# Reshaping a Minibinder Against a Heliomicrobium Carrier Domain

A serine at the start of a helix is the signature residue of carrier domains, which typically use it to hold a phosphopantetheine arm. The target here was a carrier domain-containing protein from Heliomicrobium, or possibly one domain of it, and the binder was a helical protein of 93 residues.

Target sequence: MQVERDRIVALIMDVLADVVEDEALPEGFPPKTDWNEQIKIFGRDGLLDSVGLVTLIVDVEQQVEEQTGRSIVLADERAMSQKQSPFQTIGTLADYVMTLF

Starting binder: NKKKKEKKKKKIIELIKIMKETINEDDFSEKERKKLEELIDEILEIVKNNDDDDDDFDELGFLLFQLYLAVRKVEALVPILKELLKEIKKLKQ

Predicted complex (target, then binder):
Amino acid sequence: MQVERDRIVALIMDVLADVVEDEALPEGFPPKTDWNEQIKIFGRDGLLDSVGLVTLIVDVEQQVEEQTGRSIVLADERAMSQKQSPFQTIGTLADYVMTLF
Amino acid sequence: NKKKKEKKKKKIIELIKIMKETINEDDFSEKERKKLEELIDEILEIVKNNDDDDDDFDELGFLLFQLYLAVRKVEALVPILKELLKEIKKLKQ
């Protein structure tokens, strides 16, 4: 069964919103209604710190399995290193998830 | 404020105890169990000694990531880890 990229983008966006639900967004950061694939998750100007990133990884893996039946592994020791990380933006993460199907 | 932070730490410590009690010898090899115990002890030490140092939370993120890698195969442990992550995020706030 093919999983559409748009569904993965939407899934990641929902998870990210839940991770920061109880937090004030940084000053100048787009409101959630304006989020798109270019939203930075982790690294320079990223929304999440390290603990938030782990939370996102756990929840995305679970939601992907729950919604698609596919078990994926995003938890990579290199996830905490930011250069060329799939966790830079919503779009780069969606692209990475698509490679794991 | 100090009392509120200590209450948050006590909640995290209790979750760690629940995780230890939920670990089943049948789910892990002896080598895996030793690694889990080391990770949990490091996390516990950082939480107990936390004075709002940002470096502590970077280290916690790394250790929690490693903890997830170790426990993700055991369905009963994942919800406990998710609660732990949630409470550690509150500690930073």

The binder's third and fourth helices lay against a target surface running from that serine, Ser50, past Val51, Val54 and Val58. Acidic target residues bordered this hydrophobic strip: Glu23 and Asp49 at one end, Asp59 and Glu61 toward the other.

All structures and changes in binding came from computational prediction, and none was measured at the bench. A script chose the mutations, always in the binder, and each variant was compared with the working design, the best found up to that point.

## Variant 1

The mutations were Tyr68 to Leu, Leu69 to Ile and Lys89 to Asn. Tyr68 had packed against target Val58, Glu61 and Ala75 and hydrogen-bonded to Glu61, while Leu69 touched Ala75. Lys89 had reached target Glu23, Val51 and the Val19 backbone.

Predicted affinity fell. Ile69 added target Asp76, but Leu68 lost Glu61, and Asn89 only hydrogen-bonded to Thr55. Giving up polar links to the acidic border probably contributed.

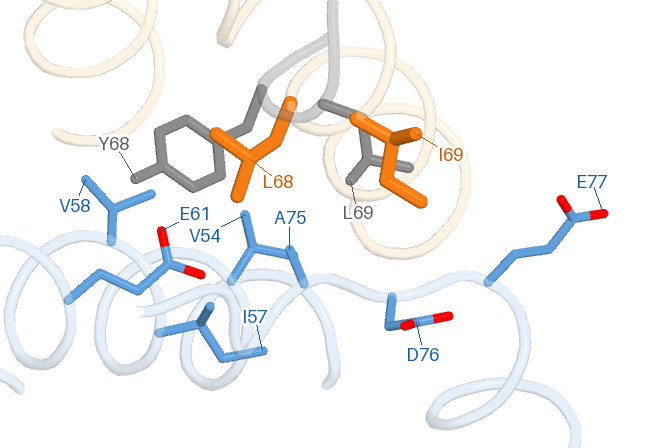
Tyr68 to Leu and Leu69 to Ile near target Val58, Glu61 and Ala75, with old side chains gray, new ones orange and target residues blue. Only one of the repeated predictions is pictured each time, with dashes for its possible hydrogen bonds; some don't hold up in repeat predictions, and the text doesn't count them.

## Variant 2

Leu64 to Ile, Gln66 to Ser and Lys82 to His came together. Leu64 had rested on target Val51, and Gln66 grazed Glu77. Lys82 had packed on target Val58, formed a salt bridge with Asp59 and hydrogen-bonded to Gln62.

The predicted loss was large. Ile64 merely brushed target Val54, Ser66 had no lasting contact, and His82 kept only a hydrogen bond to Asp59. Shorter and usually uncharged, histidine may have been a poor substitute for lysine.

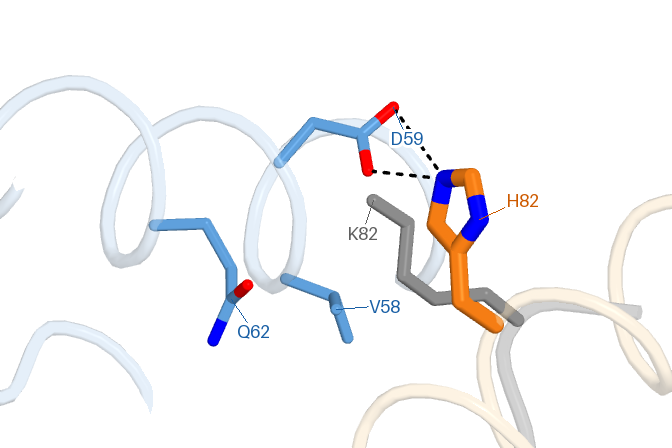
Lys82 to His beside target Val58, Asp59 and Gln62.

## Variant 3

This variant combined Lys7 to Arg, Asp53 to Lys and Gly61 to Ala. Only Gly61 had touched the target, lightly, at Ser50, Val51 and Val54.

It scored above the starting binder and became the working design. Ala61 packed against target Ser50 and Val51, while the other two positions remained off the interface. Binder Asp58 gained a hydrogen bond to target Ser50, and binder Tyr68 and Val78 engaged Gln62, although Leu64 lost its packing and Lys82 its hydrogen bond. The added methyl group plausibly filled a gap and steadied the helix, though its effect was not isolated.

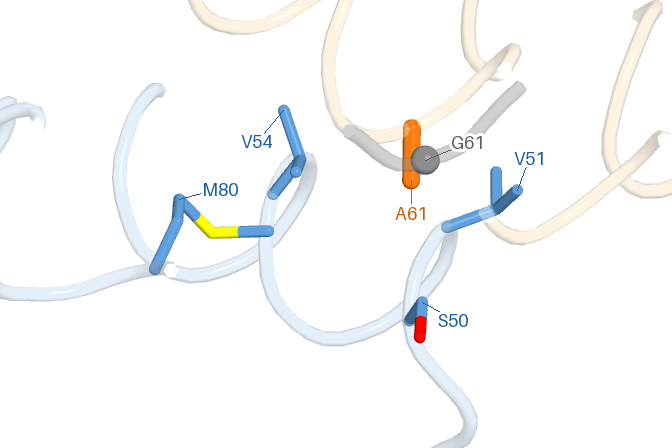
Gly61 to Ala near target Ser50, Val51 and Val54.

## Variant 4

The changes were Phe57 to Leu, Lys92 to Gln and Gln93 to Met. Phe57 had skimmed target Val51, Lys92 formed a salt bridge with Asp49, and Gln93 hydrogen-bonded to Glu23.

Predicted affinity dropped sharply. Gln92 lost steady contact, while Leu57 packed on target Asp49 and Val51, and Met93 on Asp22 and Glu23. Placing nonpolar groups against carboxylates, which prefer water or polar partners, may have been costly.

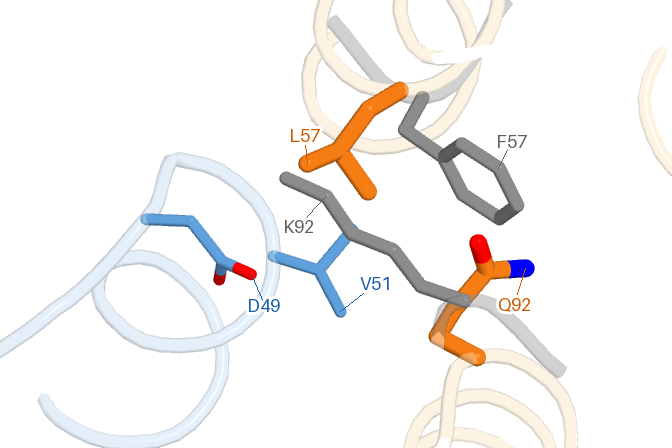
Phe57 to Leu and Lys92 to Gln beside target Asp49 and Val51.

## Variant 5

Lys2 to Arg accompanied Phe65 to Leu and Ile88 to Thr. Lys2 had no steady partner, Phe65 lay on target Val54, Ile57 and Ala75, and Ile88 touched Val51.

The result was a predicted gain, and all three mutations were carried forward. Arg2 stayed off the interface, Leu65 retained target Val54 and Ala75, and Thr88 retained Val51. Binder Arg72 gained a hydrogen bond to the target Ile72 backbone, and binder Leu81 reached Val58, while Gln93 lost its bond. The smaller leucine may have let the helices settle more snugly.

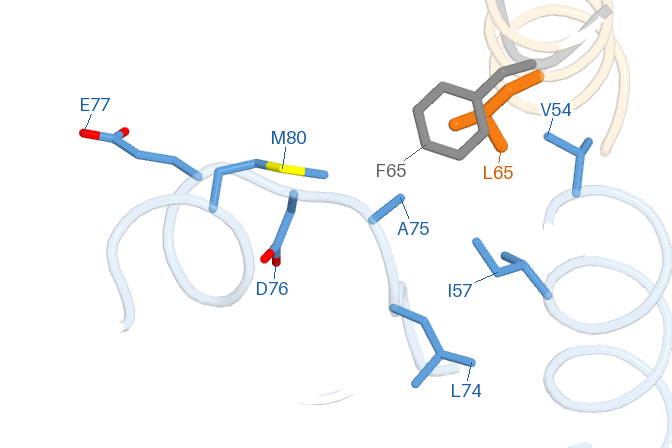
Phe65 to Leu near target Val54, Ile57 and Ala75.

## Variant 6

Next came Ala61 to Thr, Leu65 to Val and Leu81 to Tyr. Ala61 had covered target Ser50 and Val51, Leu65 covered Val54 and Ala75, and Leu81 touched Val58.

The variant scored far below the working design. Thr61 kept only target Ser50, Val65 shifted to Met80, and Tyr81 hardly reached the strip. Binder Asp58 also lost its hydrogen bond. Threonine and valine branch close to the backbone, which may have spoiled both the fit and the helix.

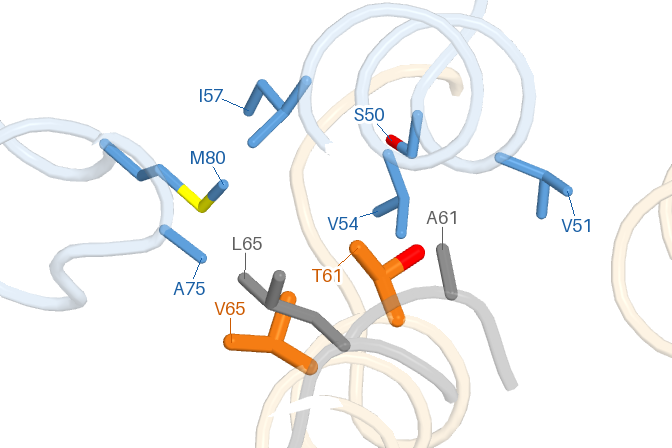
Leu65 to Val and Ala61 to Thr near target Ser50, Val51, Val54, Ala75 and Met80.

## Variant 7

The mutations were Asn50 to Ile, Tyr68 to His and Lys89 to Met. Binder Asn50 lay off the interface. Tyr68 had packed on target Val58 and hydrogen-bonded to Glu61 and Gln62, while Lys89 contacted Val19, Glu23 and Val51.

Predicted affinity held about level, and the working design stood. Ile50 found no partner, and His68 preserved target Val58 and the Glu61 bond. Met89 packed on target Val19, Gly52 and Thr55, perhaps making up for the lost salt bridge.

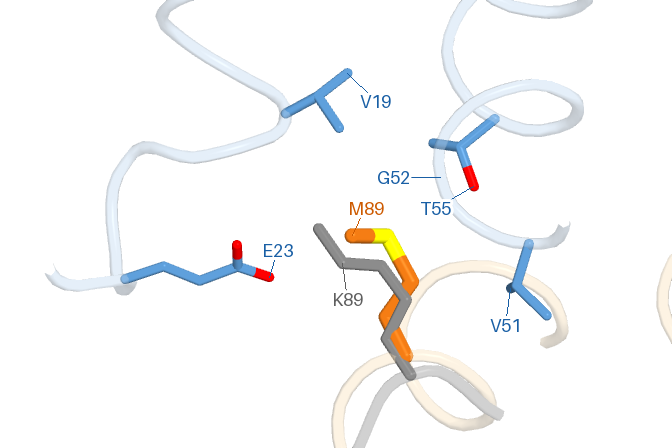
Lys89 to Met among target Val19, Glu23, Gly52 and Thr55.

## Variant 8

Arg72 to Lys and Lys82 to Arg were joined by Leu85 to Tyr. Arg72 had engaged target Glu61 and the Ile72 backbone, Lys82 engaged Val58 and Asp59, and Leu85 lay across Val54 and Val58.

A large predicted loss followed. Both salt bridges survived, but Lys72 lacked the backbone bond and Arg82 traded target Val58 for Gln62. Tyr85 still touched both valines, though binder Leu81 came away from the strip. Preserving charge was apparently not enough, and the ring may have been too bulky.

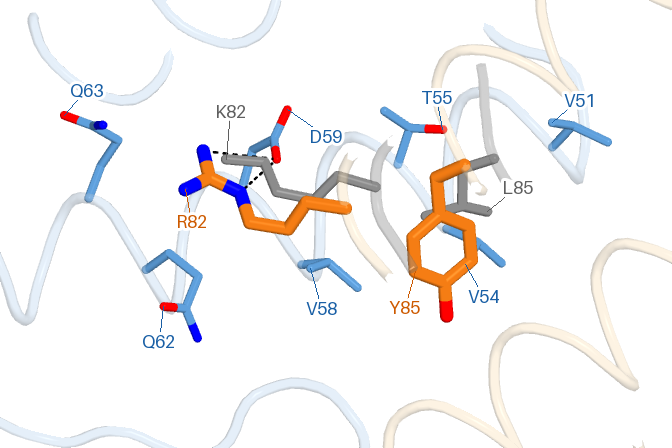
Leu85 to Tyr and Lys82 to Arg near target Val54, Val58, Asp59 and Gln62.

## Variant 9

This set comprised Phe57 to Asp, Tyr68 to His and Lys92 to Arg. Phe57 had grazed target Val51, Tyr68 contacted Val58, Glu61 and Gln62, and Lys92 paired with Asp49.

Predicted affinity declined. His68 again held target Val58 and Glu61, but neither Asp57 nor Arg92 made steady contact. Because histidine had been tolerated in variant 7, the other two were likelier causes; Asp57 may have been repelled by the acidic target.

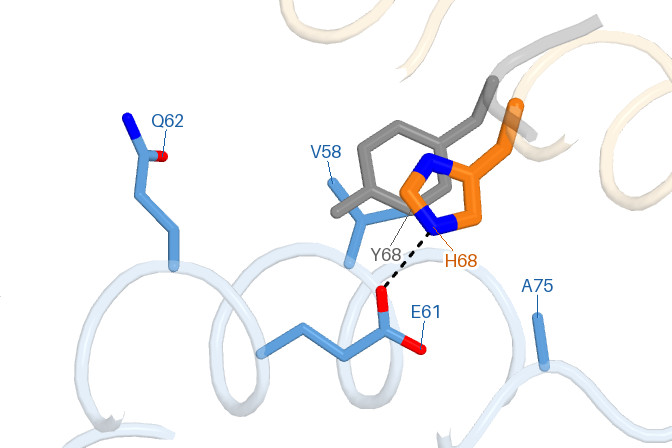
Tyr68 to His beside target Val58, Glu61 and Gln62.

## Variant 10

Asp58 to Ala, Leu65 to Thr and Leu85 to Ile were tested together. Asp58 had hydrogen-bonded to target Ser50, while the leucines shared Val54 and touched Ala75 and Val58, respectively.

Predicted affinity fell steeply. Ala58 could not replace the hydrogen bond, Thr65 moved to target Met80, and Ile85 exchanged Val58 for Thr55. Losing a polar anchor while rearranging the central packing was the likely cost.

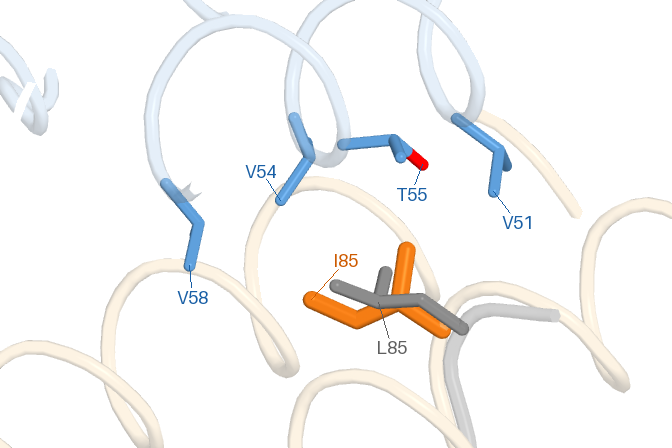
Leu85 to Ile near target Val54, Thr55 and Val58.

## Variant 11

The changes were Leu77 to Ala, Lys89 to Arg and Lys92 to Ala. Leu77 had no steady target contact, Lys89 reached target Val19, Glu23 and Val51, and Lys92 paired with Asp49.

There was no clear predicted gain or loss, so the mutations were not kept. Ala77 stayed off the interface and Ala92 scarcely met the target. Arg89 packed on target Gly52 and bridged both Glu23 and Asp49, possibly doing the work of both lysines.

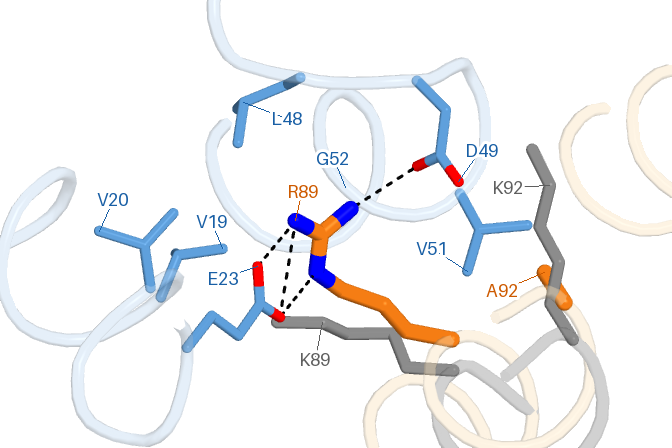
Lys89 to Arg and Lys92 to Ala near target Glu23, Asp49 and Gly52.

## Variant 12

Tyr68 to His, Lys89 to Met and Lys92 to Ala appeared in a new combination. Tyr68 had contacted target Val58, Glu61 and Gln62, and the lysines formed salt bridges with Glu23 and Asp49.

The variant scored about even with the working design, which remained in place. His68 kept its bond to target Glu61, Met89 packed on Val19, Val51, Gly52 and Thr55, and Ala92 only grazed Asp49. Both salt bridges thus seemed dispensable with this packing present, which argued against blaming position 92 alone in variants 4 and 9.

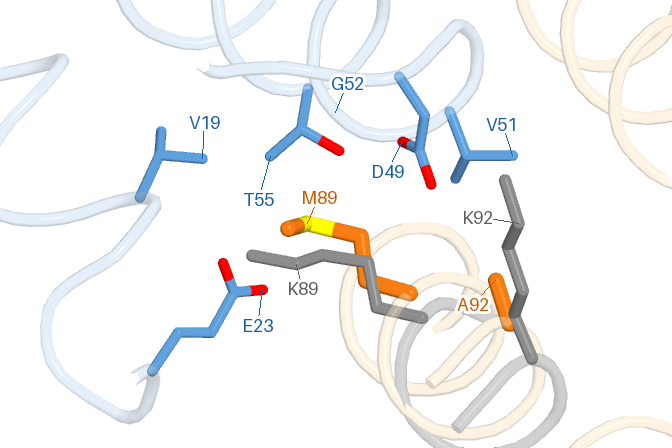
Lys89 to Met and Lys92 to Ala near target Val19, Glu23, Asp49 and Val51.

## Variant 13

This variant carried Tyr68 to Thr, Val78 to Gln and Leu85 to Met. Tyr68 had spanned target Val58, Glu61 and Gln62, Val78 touched Gln62, and Leu85 covered Val54 and Val58.

It scored far below the working design. The binder could not be placed reliably, so no new contacts could be read. Threonine may have been too short to reach target Glu61.

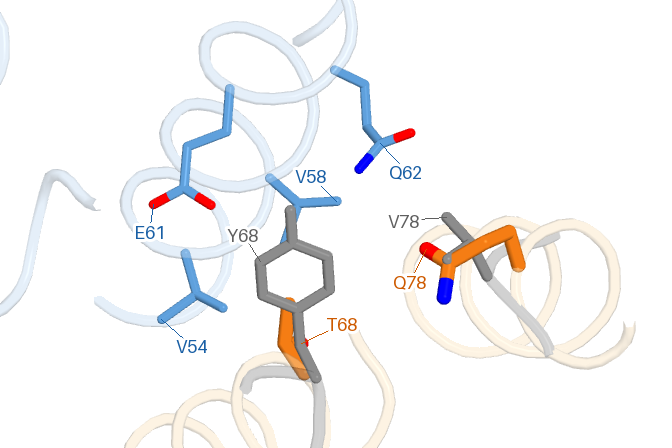
Tyr68 to Thr and Val78 to Gln, laid onto the working design's pose near target Val58, Glu61 and Gln62.

## Variant 14

The mutations were Phe57 to His, Ala61 to Leu and Leu65 to Val. Phe57 had brushed target Val51, Ala61 sat against Ser50 and Val51, and Leu65 against Val54 and Ala75.

The predicted loss was substantial. The backbone of His57 hydrogen-bonded to target Ser50, Leu61 reached Phe42, Ser50, Leu53 and Met80, and Val65 touched Ala75 and Met80. However, binder Asp58 lost target Ser50, and binder Tyr68 and Val78 lost Gln62. The larger residue at 61 may have gained its contacts by displacing the binder.

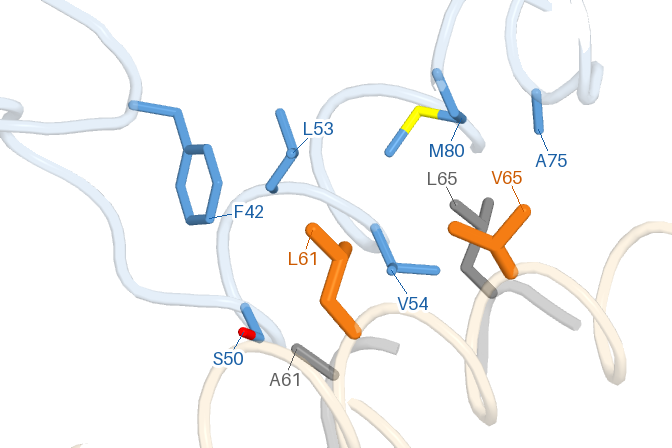
Ala61 to Leu and Leu65 to Val near target Phe42, Ser50, Leu53 and Met80, with the old binder laid onto the new pose.

## Variant 15

Ala61 to Ile came with Val78 to Ile and Lys89 to Asn. Ala61 had touched target Ser50 and Val51, Val78 touched Gln62, and Lys89 reached Val19, Glu23 and Val51.

Predicted affinity fell heavily, and the binder's position was too uncertain to assign contacts. Crowding at 61 and a shortened reach at 89 were plausible causes, consistent with earlier variants.

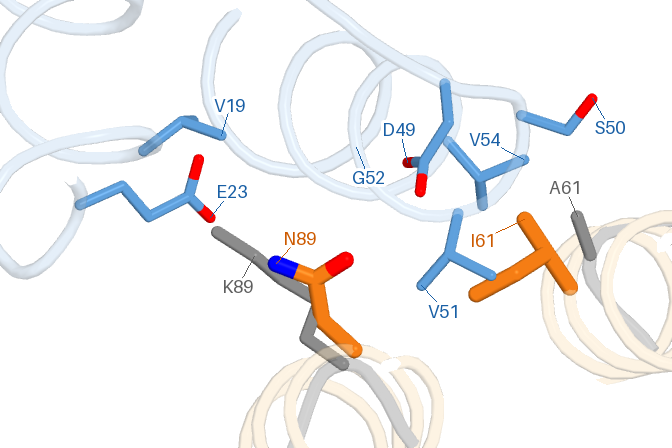
Lys89 to Asn and Ala61 to Ile, laid onto the working design's pose near target Glu23, Ser50 and Val51.

## Variant 16

The changes were Tyr68 to Pro, Arg72 to Ile and Lys92 to His. Tyr68 and Arg72 had both bonded to target Glu61, and Lys92 paired with Asp49.

The variant showed a large predicted loss, with no dependable model of the complex. Neither proline nor isoleucine has a side chain that could bond to target Glu61, and proline probably distorted the third helix as well.

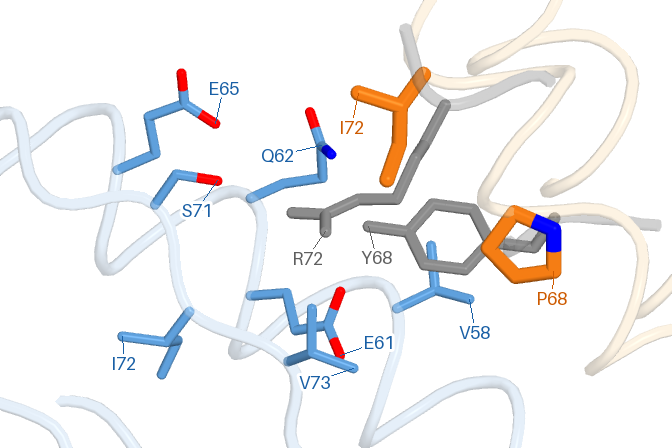
Tyr68 to Pro and Arg72 to Ile, laid onto the working design's pose near target Val58, Glu61 and Ile72.

## Variant 17

Phe57 to Met, Leu65 to Gln and Lys82 to Ile were combined. Phe57 had skimmed target Val51, Leu65 packed on Val54 and Ala75, and Lys82 contacted Val58 and Asp59.

Predicted affinity dropped markedly. Met57 touched the target only lightly. Gln65 kept both partners and added a hydrogen bond to the target Ala75 backbone, while Ile82 kept Val58 but lost the salt bridge. The new bond probably did not repay that loss and the cost of placing an amide on a hydrophobic surface.

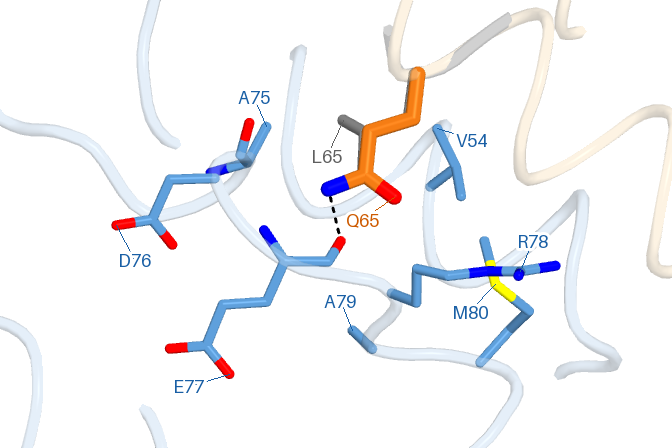
Leu65 to Gln beside target Val54 and Ala75.

## What the target wants from a binder

The best design was variant 5, which carried Lys2 to Arg, Lys7 to Arg, Asp53 to Lys, Gly61 to Ala, Phe65 to Leu and Ile88 to Thr. It scored far above the starting binder, and its interface was predicted with confidence.

Final binder: NRKKKERKKKKIIELIKIMKETINEDDFSEKERKKLEELIDEILEIVKNNDDKDDDFDELAFLLLQLYLAVRKVEALVPILKELLKETKKLKQ

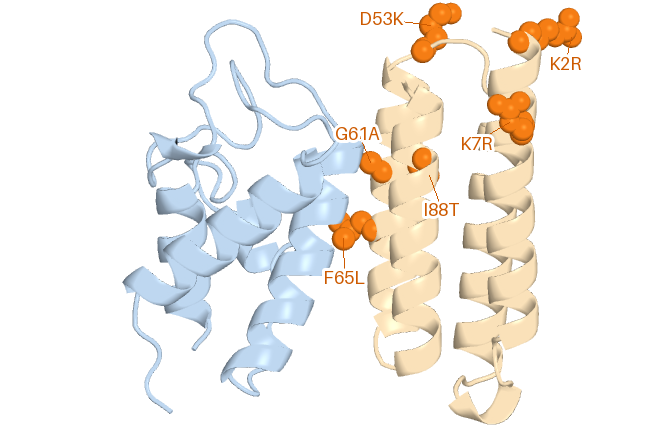
The final complex, with the target pale blue, the binder pale orange and side chains that differ from the start as orange spheres.

Since mutations always came in groups, the preferences at single positions remain inferences. Along the hydrophobic strip, the predictions favored closely fitting aliphatic side chains: binder Ala61 against target Ser50 and Val51, and binder Leu65, Leu81 and Leu85 over target Ala75, Val54 and Val58. Binder Val78 and Thr88 packed at the margins.

Around the strip, they favored polar groups with enough reach. Binder Asp58 hydrogen-bonded to target Ser50, binder Tyr68 and Arg72 held Glu61, and binder Lys82 paired with Asp59 while lying across Val58. Histidine was tolerated at binder position 68. Position 89 suited a long side chain, whether lysine, arginine or methionine, and with either of the last two, alanine sufficed at 92.

The predictions disfavored variants with anything larger than alanine at binder position 61, valine or a polar residue at 65, or loss of the hydrogen bond from 68 to target Glu61. Every variant replacing binder Arg72, Lys82 or Leu85 also scored lower, as did those replacing Phe57, whose faint contact did not explain that pattern. Overall, the predictions favored a snug hydrophobic center, with polar anchors on target Ser50, Asp59 and Glu61.